# Editing an antibody Fv against the anti-sigma F factor antagonist

The starting design is an antibody Fv set against the anti-sigma F factor antagonist from Bacillota. Every structure and outcome here is computed, and none is measured.

Target sequence: MLLETEKVDNSLIVKIKGELDLLTAETFRNLVERAITAEKAQHLILDLEHVDFIDSSGLGVILGRYRRIREQGGNMAIVGVKPHVKRVLELAGILGIVKVYHQTEQALQEVN

Starting design: VH: QVQLQQSGAEVKKPGESLKISCEASGYSLTRLQIGWVRQMPGKGLEWMGIIDIGKSETRYSPPFQGQVTITADRSITTAYLEWSSLKASDTAMYYCARMIRPTALPGFDPWGQGTLVTVSS VL: DIQMTQSPDSLAVSLGERATINCESSQTDFLSRFLPKFIAWYQQKPGQPPKLLISWGSTRASGVPDRFSGSGSGTSFTLTISSLQAEDVAVYYCQQQFESPLTFGQGTRLEIK

Folding the sequences together gives this model.
């Protein structure tokens, strides 16, 4: 799993490449938390365009990041997602609380 | 259809080392994740940790971190559970089990037949 | 860590009657509404390894009879056997996979009355 971050205004954009699963979920959580704190970000955008696979632990850690952001009064969005990953997010009910956008610029506008 | 084949029962003394195996022949190495579960005599199931055999990446449940070592040999699609120095409290049945694929469904299926480890003076 | 507590510890049910096994998660925040999807149920017959019965909170694994069903809301989850058969004598476990470590309940022993 590779993870890249970029702050734009008050939002942290997190790009994930590879798999978000039991083996990577804790590393993902820790890196995102450090970046939120270091950049003083209010909002979180997860770019899942390059995520090939997500399991239940990956779904759990996404929900945990949503809780973390909501507790500080921020919003969370997802940008890009492969069809099979989107189906899993939908079945888990995540798309009921986190919106998916096609482009980062739209997500940036919608979280502010 | 394809099964996980575990090594045979072991009788050991405290302080001895041990390495038990879980052969996952017939599975693709792609996202082949094998978990280890302990069941102490008369007790419930305890998740110990997991390995991705193809990537040789591991995660441990905190009580087992530093207490056991999970490894793999990808050339024979086999996971291992290893103790450097056994204790009497390590007496248990040890199961390996495969994480469900390809969806994000929770659960382990199939399970190996188990390896009984007995550690006594 | 999320603790999973099963009740009862042991249950005796007559053949053909309904058996109900409960599992409760220690997770109590607003995310608990998502927990039912992260629950798996296992059956362990005497002298055998565990066998997956239910995944995704309510989806039966391949080959599992229709009499087994899983449900849940919030932090509370239930395994139901609608008409108990003799071969259902086993210990049943719930497990959560919402976050590591992947904790099991302590188990519920089901016997024929």
């Amino acid at each position: 799993m590779l993870l890249e971050t970029e702050k734009v205004d008050n939002s942290l954009i997190v790009k994930i490449k590879g798999e978000l699963d039991l083996l990577t979920a804790e590393t993902f959580r820790n890196l995102v938390e450090r970046a939120i704190t270091a950049e003083k970000a209010q909002h979180l955008i997860l770019d899942l365009e390059h995520v090939d696979f997500i399991d239940s632990s990956g779904l759990g850690v996404i929900l945990g990041r949503y809780r973390r952001i909501r507790e500080q009064g921020g919003n969370m969005a997802i940008v890009g997602v492969k069809p099979h990953v989107k189906r899993v997010l939908e079945l888990a009910g995540i798309l009921g609380i986190v919106k998916v956008y096609h482009q980062t610029e739209q997500a940036l506008q919608e979280v502010n | 259809q394809v099964q996980l084949q575990q090594s045979g029962a072991e009788v050991k003394k405290p302080g001895e080392s041990l390495k038990i195996s879980c052969e996952a022949s017939g599975y693709s190495l792609t996202r082949l994740q094998i978990g280890w579960v302990r069941q102490m005599p008369g007790k419930g199931l305890e998740w110990m940790g997991i390995i991705d055999i193809g990537k040789s990446e591991t995660r441990y449940s905190p009580p087992f971190q530093g207490q056991v070592t999970i490894t793999a040999d990808r050339s024979i699609t086999t996971a291992y559970l290893e103790w450097s120095s056994l204790k009497a409290s390590d007496t248990a049945m040890y199961y390996c089990a495969r994480m469900i694929r390809p969806t994000a469904l929770p659960g382990f299926d199939p399970w190996g037949q188990g390896t009984l480890v007995t550690v006594s003076s | 860590d999320i603790q999973m507590t099963q009740s009862p510890d042991s249950l005796a049910v007559s053949l053909g009657e309904r058996a109900t096994i409960n599992c409760e998660s220690s997770q109590t925040d607003f995310l608990s509404r998502f927990l039912p999807k992260f629950i798996a149920w296992y059956q362990q017959k005497p002298g055998q390894p565990p066998k997956l019965l239910i995944s995704w909170g309510s989806t039966r694994a391949s080959g599992v009879p229709d009499r087994f069903s899983g449900s849940g809301s919030g932090t509370s989850f239930t395994l139901t056997i609608s008409s108990l058969q003799a071969e259902d004598v086993a210990v049943y476990y719930c497990q959560q996979q919402f976050e590591s470590p992947l904790t099991f309940g302590q188990g519920t022993r089901l016997e024929i009355k």

Binder residues are marked HC (heavy chain) or LC (light chain) and numbered sequentially along each chain, not by an antibody scheme. Unmarked residues belong to the target.

The HC covers the target loop bearing Glu19, Asp21, Leu22 and Leu23, and its CDR-H3 reaches Phe53, Asp55 and Ser56. The LC lays mostly hydrophobic side chains along the helix from Ser56 to Arg67 and the neighboring patch from Leu91 to Ile97. Each mutant is built on the current lead, initially this design.

## HC arginine 59 to tyrosine, LC arginine 33 to valine

The predicted annotation for this pair is affinity-reducing. HC Arg59, in CDR-H2, packs against Leu23 and hydrogen-bonds to its backbone and to Thr27, whereas tyrosine only grazes Leu23 and Glu26. LC position 33 gives up a marginal contact with Ile97, and HC Ala104 loses its backbone bond to Ser56. The long, hydrogen-donating arginine probably suits this polar edge better.

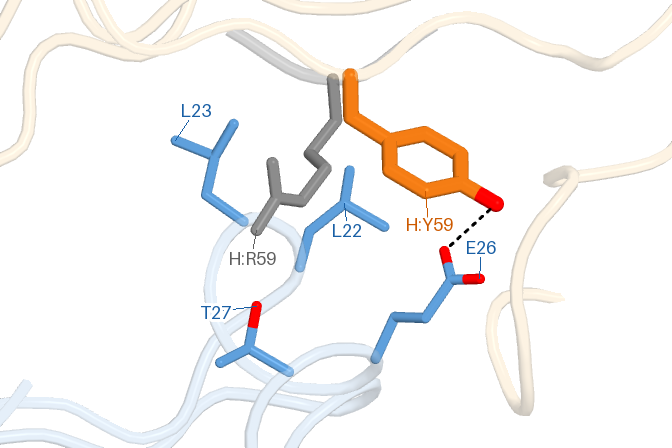
HC arginine 59 to tyrosine near Leu23, Glu26 and Thr27, with the old side chain gray, the new one orange and target residues blue. In every panel, a dashed line is a polar contact in that particular model; some don't hold up in repeat predictions, and the text doesn't count them.

## HC proline 106 to glutamate, LC aspartate 29 to tyrosine

These edits yield a binder predicted to be about equivalent to the current lead, and are not kept. Where proline hardly reaches Ser56, HC Glu106 hydrogen-bonds to it, but also sits near the like-charged Asp55. HC Arg101 gains a salt bridge to Asp55, while LC Tyr29 still contacts Arg67 without the aspartate's salt bridge. Gains and losses may cancel.

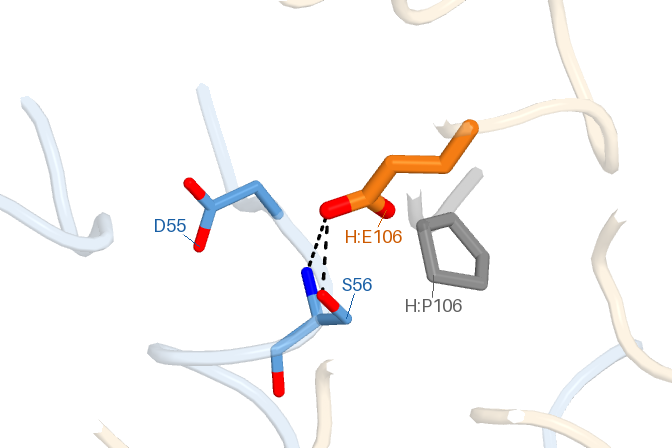
HC proline 106 to glutamate, beside Asp55 and Ser56.

## HC alanine 104 to serine, LC serine 32 to glutamate

In simulations of the complex, this mutant is predicted to bind less favorably than the current lead. HC Ala104, in CDR-H3, rests against Asp55 and Val88 and bonds backbone to backbone with Ser56. Serine holds none of these contacts, suggesting that the loop shifts. LC position 32 has no stable contact before or after.

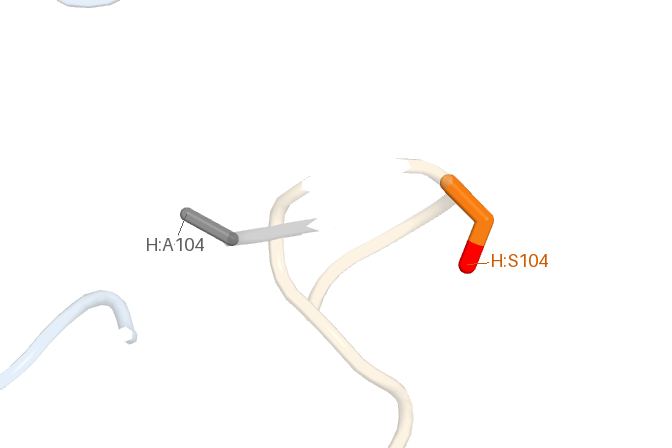
HC alanine 104 to serine, with the old binder overlaid on the new pose and no target residue close enough to draw.

## HC arginine 101 to aspartate, HC alanine 104 to tyrosine

This pair is likely a setback for predicted binding. HC Arg101 lies against Phe53, but the short aspartate loses touch and brings negative charge toward an acidic region. HC Tyr104 retains Val88 while losing Asp55 and the Ser56 backbone bond. Either edit could be responsible.

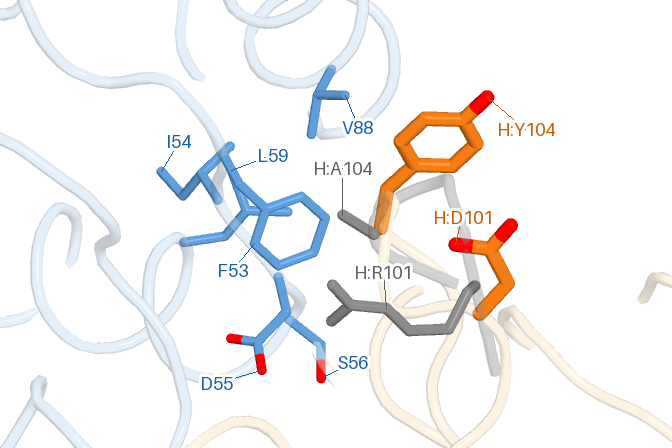
HC arginine 101 to aspartate and alanine 104 to tyrosine, near Phe53, Asp55, Ser56 and Val88.

## HC aspartate 52 to leucine, LC leucine 102 to glutamine

Predicted binding after these edits is sharply reduced. HC Leu52 removes a like-charge pairing with Glu19, and LC Gln102, in CDR-L3, keeps Leu22 while adding a hydrogen bond to Ser57. However, HC Gln33 and HC Ile50 lose Leu23, and HC Ala104 loses its backbone bond. Disturbed packing, with a polar amide beside Leu22, plausibly outweighs the gains.

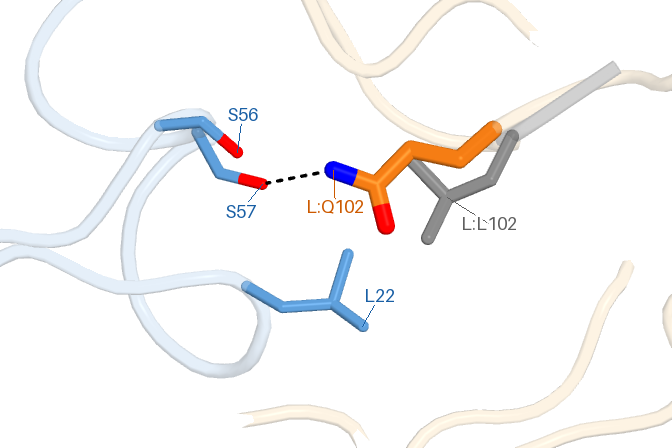
LC leucine 102 to glutamine, beside Leu22, Ser56 and Ser57.

## LC glutamine 27 to tryptophan, LC phenylalanine 38 to tyrosine

This mutant should, by prediction, bind far less avidly than the current lead. LC position 27 only brushes Arg67 either way. LC Tyr38 meets Ser56, Leu59, Gly60 and Leu63 just as phenylalanine does, though LC Trp56 loses Leu91. The contacts explain little of so large a drop; the added hydroxyl may fit poorly against this helix.

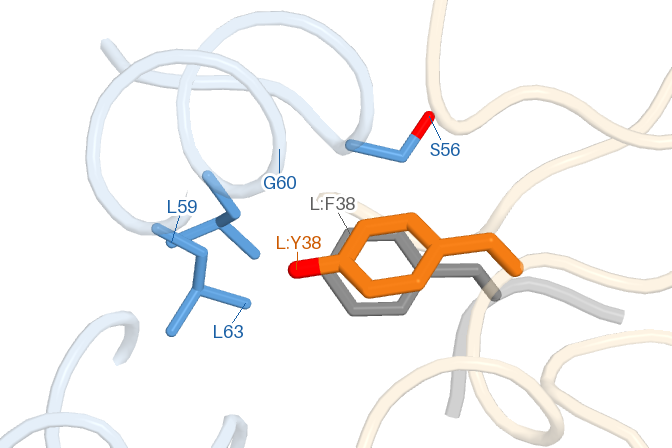
LC phenylalanine 38 to tyrosine, against Ser56, Leu59, Gly60 and Leu63.

## HC threonine 103 to alanine, LC leucine 35 to tyrosine

The computed annotation here is affinity-enhancing, and both edits pass into the current lead. HC Ala103 settles against Phe53, which threonine only skims, perhaps because the smaller side chain allows a closer approach. LC position 35 makes no lasting contact in either form. Elsewhere, HC Glu57 gains Leu23, LC Phe30 gains Arg70 and LC Leu31 gains Tyr66, while HC Ala104 loses Val88 and LC Gln97 loses a bond to Ser56. Neither edit can be credited alone.

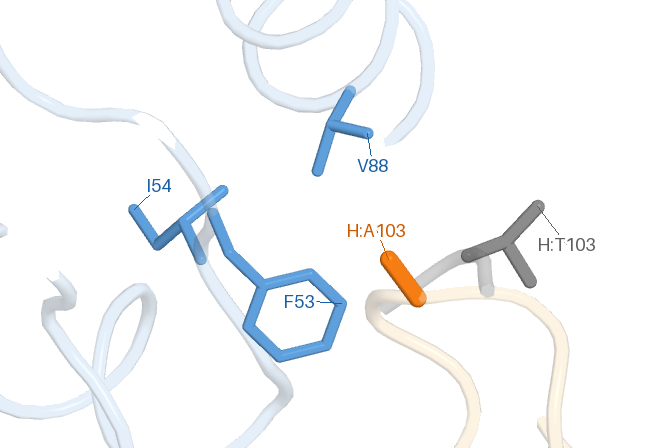
HC threonine 103 to alanine, near Phe53, Ile54 and Val88.

## HC methionine 99 to arginine, LC leucine 31 to isoleucine

Applied to the current lead, this pair is predicted to yield a much looser binder. HC Arg99 keeps methionine's contact with Leu22 and adds a salt bridge to Asp55 and a hydrogen bond to Ser56. LC Ile31 retains Leu63, Tyr66 and Arg67. The contacts do not explain the result, though burying a charge or adding a beta-branched residue to CDR-L1 could be costly.

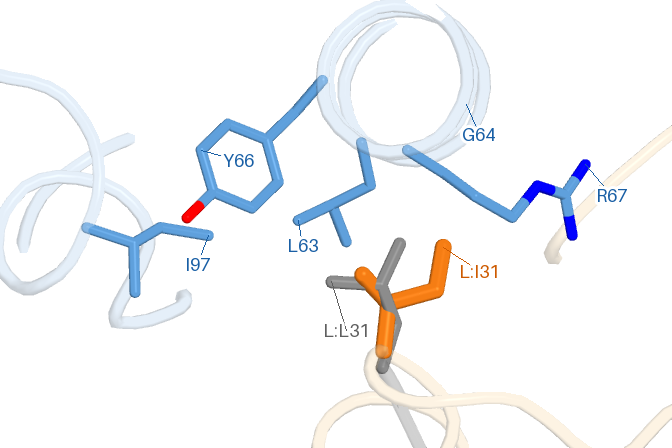
LC leucine 31 to isoleucine, near Leu63, Tyr66 and Arg67.

## HC lysine 55 to glycine, LC phenylalanine 34 to leucine

In simulations, this mutant is predicted to bind far less favorably than the current lead. HC Gly55 forfeits the salt bridge to Glu19, although HC Arg101 forms one instead. LC Phe34 spans Leu63, Gly93 and Ile97, while leucine reaches only Leu63. The smaller side chain probably underfills this hydrophobic patch, and glycine may also loosen CDR-H2.

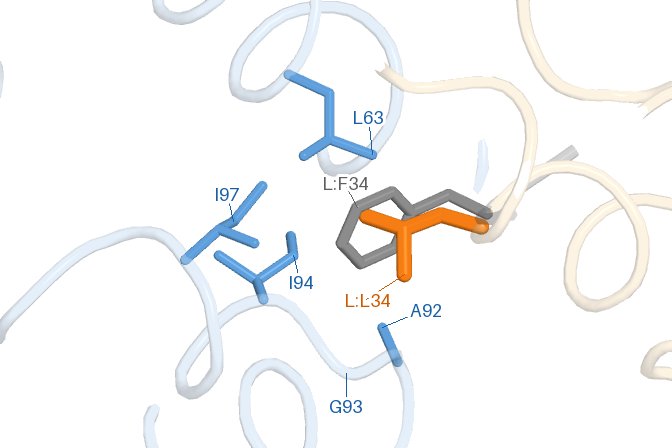
LC phenylalanine 34 to leucine, near Leu63, Gly93 and Ile97.

## LC glutamine 27 to aspartate, LC phenylalanine 38 to histidine

These edits are likely a major setback for modelled affinity. LC Asp27 loses a faint contact with Arg67. LC His38 hydrogen-bonds to Ser56 but lets go of Leu59, Gly60 and Leu63. Together with the tyrosine mutant, this suggests that the helix prefers a wholly nonpolar ring, although both mutants also alter LC position 27.

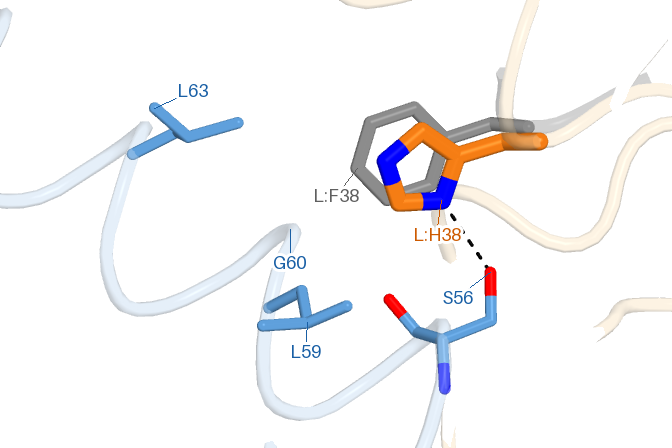
LC phenylalanine 38 to histidine, near Ser56, Leu59, Gly60 and Leu63.

## HC glutamine 33 to tryptophan, LC aspartate 29 to tyrosine

Computed binding after this pair is, tentatively, much reduced. HC Trp33, in CDR-H1, covers Asp21, Leu22 and Leu23 but lacks glutamine's hydrogen bond to Asp21. Its bulk seems to displace its neighbors, since HC Trp47 loses Leu22 and both HC Ile50 and HC Glu57 lose Leu23. LC Tyr29 trades the Arg67 salt bridge for a glancing contact.

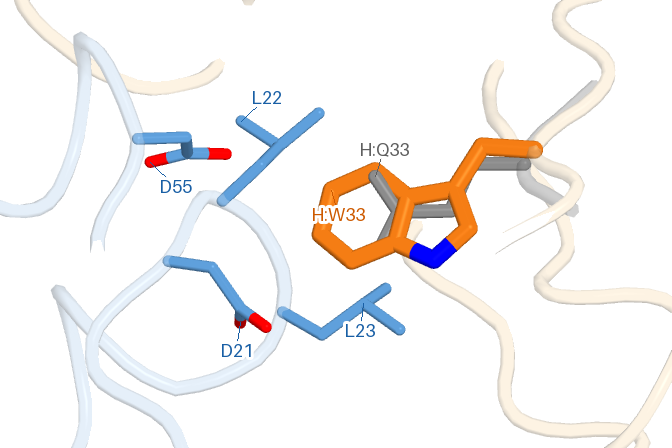
HC glutamine 33 to tryptophan, near Asp21, Leu22 and Leu23.

## HC glutamate 57 to alanine, LC aspartate 29 to tyrosine

This mutant is expected to bind far less avidly than the current lead. HC Ala57 scarcely reaches Leu23, which glutamate packs against, and HC Gln33 and HC Ile50 lose that residue too. LC Tyr29 touches Arg67 without a salt bridge. Because the same tyrosine appears in an earlier neutral mutant, the uncovering of Leu23 may matter more.

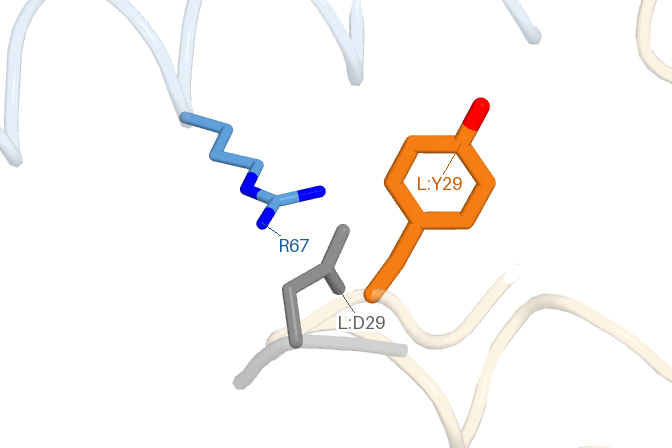
LC aspartate 29 to tyrosine, beside Arg67.

## HC methionine 99 to histidine, HC proline 102 to glutamate

The predicted annotation for these edits is affinity-enhancing, and the current lead takes on both. HC His99 preserves the Leu22 contact, and HC position 102 has no steady partner as either residue. Nearby, HC Arg101 gains a salt bridge to Asp55 and HC Pro106 packs against Ser56, although HC Asp52 approaches the like-charged Asp21. The benefit may come indirectly from a reshaped CDR-H3, with each edit's share unknown.

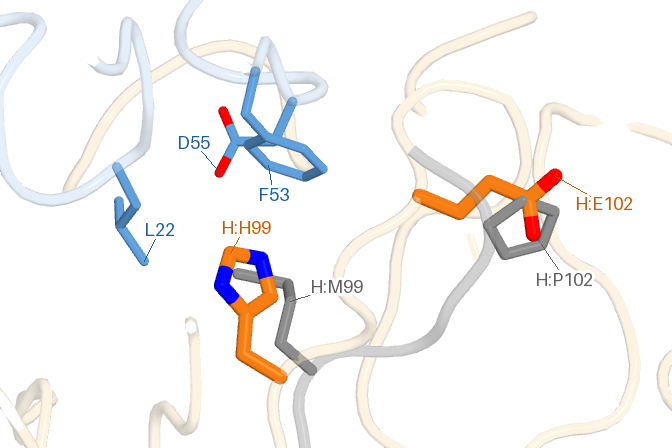
HC methionine 99 to histidine and proline 102 to glutamate, near Leu22, Phe53 and Asp55.

## HC lysine 55 to glutamine, LC phenylalanine 34 to tyrosine

This pair yields a binder computed to roughly match the current lead, which stays as it is. HC Gln55 drops the Glu19 salt bridge, while LC Tyr34 keeps Leu63, Gly93 and Ile97. That salt bridge therefore looks dispensable. The earlier drop with HC Gly55 and LC Leu34 more likely reflects the missing ring or glycine's flexibility.

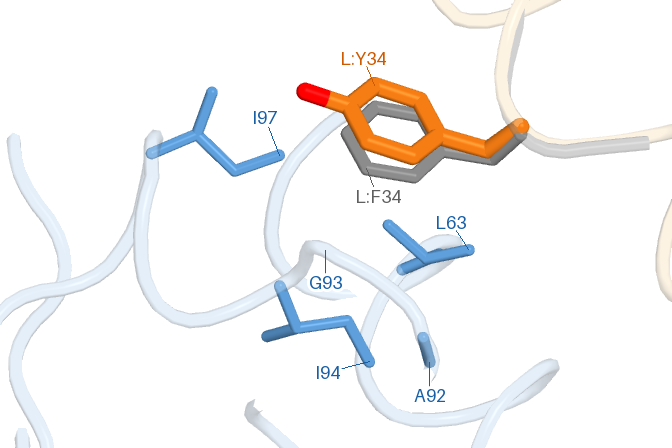
LC phenylalanine 34 to tyrosine, against Leu63, Gly93 and Ile97.

## LC leucine 31 to isoleucine, LC phenylalanine 34 to glutamate

The simulated complex is far less favorable with this mutant than with the current lead. LC Ile31 keeps only Tyr66, losing Leu63 and Arg67, and LC Glu34 leaves the target altogether. A carboxylate is a poor match for the hydrophobic patch, and much of CDR-L1's hold on the helix appears to go with these edits.

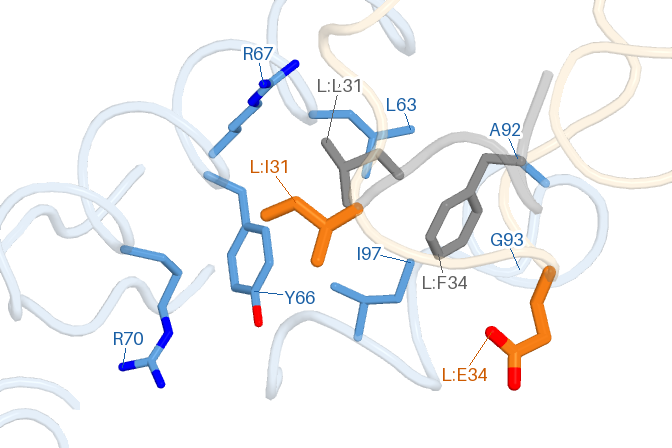
LC leucine 31 to isoleucine and phenylalanine 34 to glutamate, near Leu63, Tyr66, Arg67 and Ile97.

## HC alanine 103 to tryptophan, LC leucine 102 to lysine

This combination is likely a setback for predicted affinity. HC Ala103 now only grazes Val88, whereas tryptophan reaches Asp55, Leu59, Val88, Leu91 and Ala92. LC Lys102 keeps Leu22 and hydrogen-bonds to Ser57, as glutamine does there. A charge beside Leu22 may cost more than the added surface returns, or the tryptophan may crowd the interface.

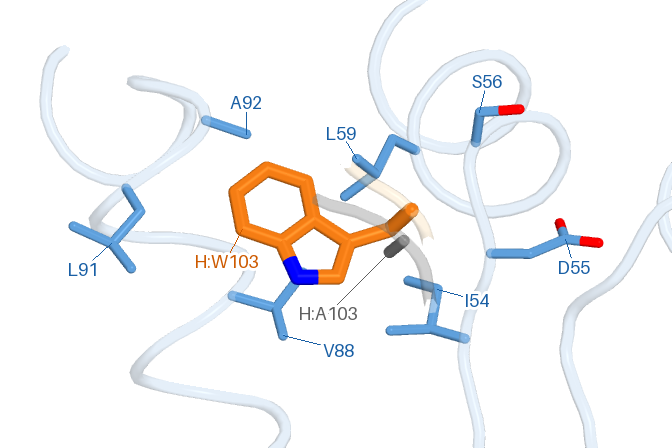
HC alanine 103 to tryptophan, among Asp55, Leu59, Val88, Leu91 and Ala92.

## HC isoleucine 50 to valine, LC leucine 102 to phenylalanine

Modelled binding after these edits is, tentatively, reduced. HC Ile50 bridges Leu22 and Leu23, but valine, one carbon shorter, holds only Leu22. HC Asp52 picks up Leu23 and moves clear of Glu19 and Asp21, apparently without compensating. LC Phe102 still touches Leu22, so side-chain shape probably matters here as well as hydrophobicity.

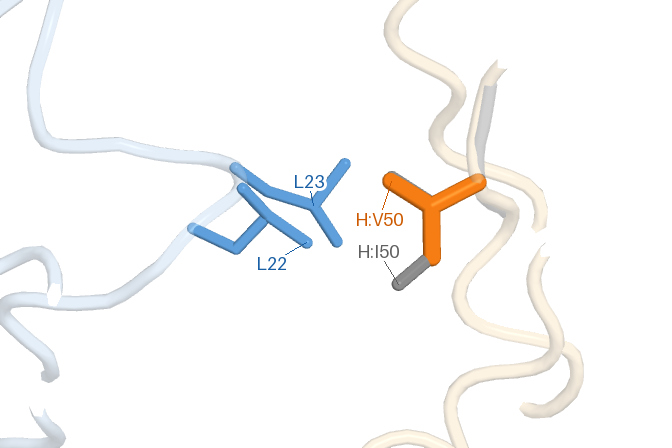
HC isoleucine 50 to valine, beside Leu22 and Leu23.

## The final design and what the target wants

The best design carries HC threonine 103 to alanine, HC methionine 99 to histidine, HC proline 102 to glutamate and LC leucine 35 to tyrosine. It is predicted to bind far better than the start, with a confidently modelled interface.

Final design: VH: QVQLQQSGAEVKKPGESLKISCEASGYSLTRLQIGWVRQMPGKGLEWMGIIDIGKSETRYSPPFQGQVTITADRSITTAYLEWSSLKASDTAMYYCARHIREAALPGFDPWGQGTLVTVSS VL: DIQMTQSPDSLAVSLGERATINCESSQTDFLSRFYPKFIAWYQQKPGQPPKLLISWGSTRASGVPDRFSGSGSGTSFTLTISSLQAEDVAVYYCQQQFESPLTFGQGTRLEIK

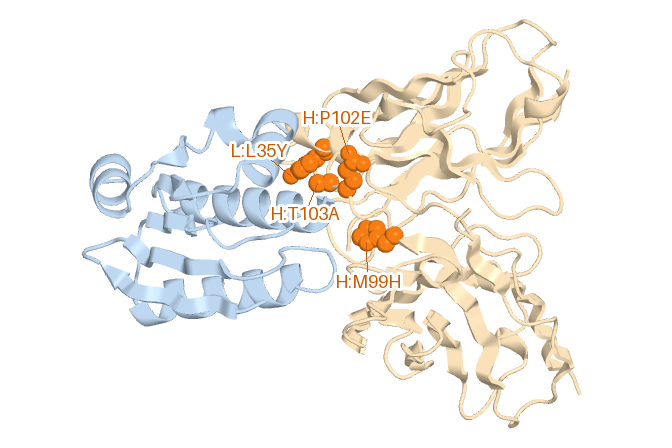
The whole final complex, with the target pale blue, the binder pale orange and side chains that differ from the start as orange spheres.

The predictions favor close, largely nonpolar packing on two surfaces. Around Leu22 and Leu23, this comes from HC Trp47, HC Ile50, HC His99 and LC Leu102. From Leu59 to Tyr66 and Leu91 to Ile97, it comes from LC Phe30, LC Leu31, LC Phe38, LC Trp56, LC Phe98 and an aromatic ring at LC position 34, either phenylalanine or tyrosine.

At the polar edges, the favored design pairs HC Arg31 with Glu19, HC Gln33 with Asp21, HC Arg59 with Glu26 and Thr27, HC Arg101 with Asp21 and Asp55, and LC Asp29 with Arg67. In CDR-H3, it has alanines at HC positions 103 and 104, and its gains seem to arise largely from repositioning existing side chains.

The predictions disfavor uncovering Leu23, adding bulk at HC position 33, removing the ring at LC position 34, and introducing polar groups at LC positions 38 and 102, even when new hydrogen bonds form. Because every mutant pairs two edits, these preferences remain inferences.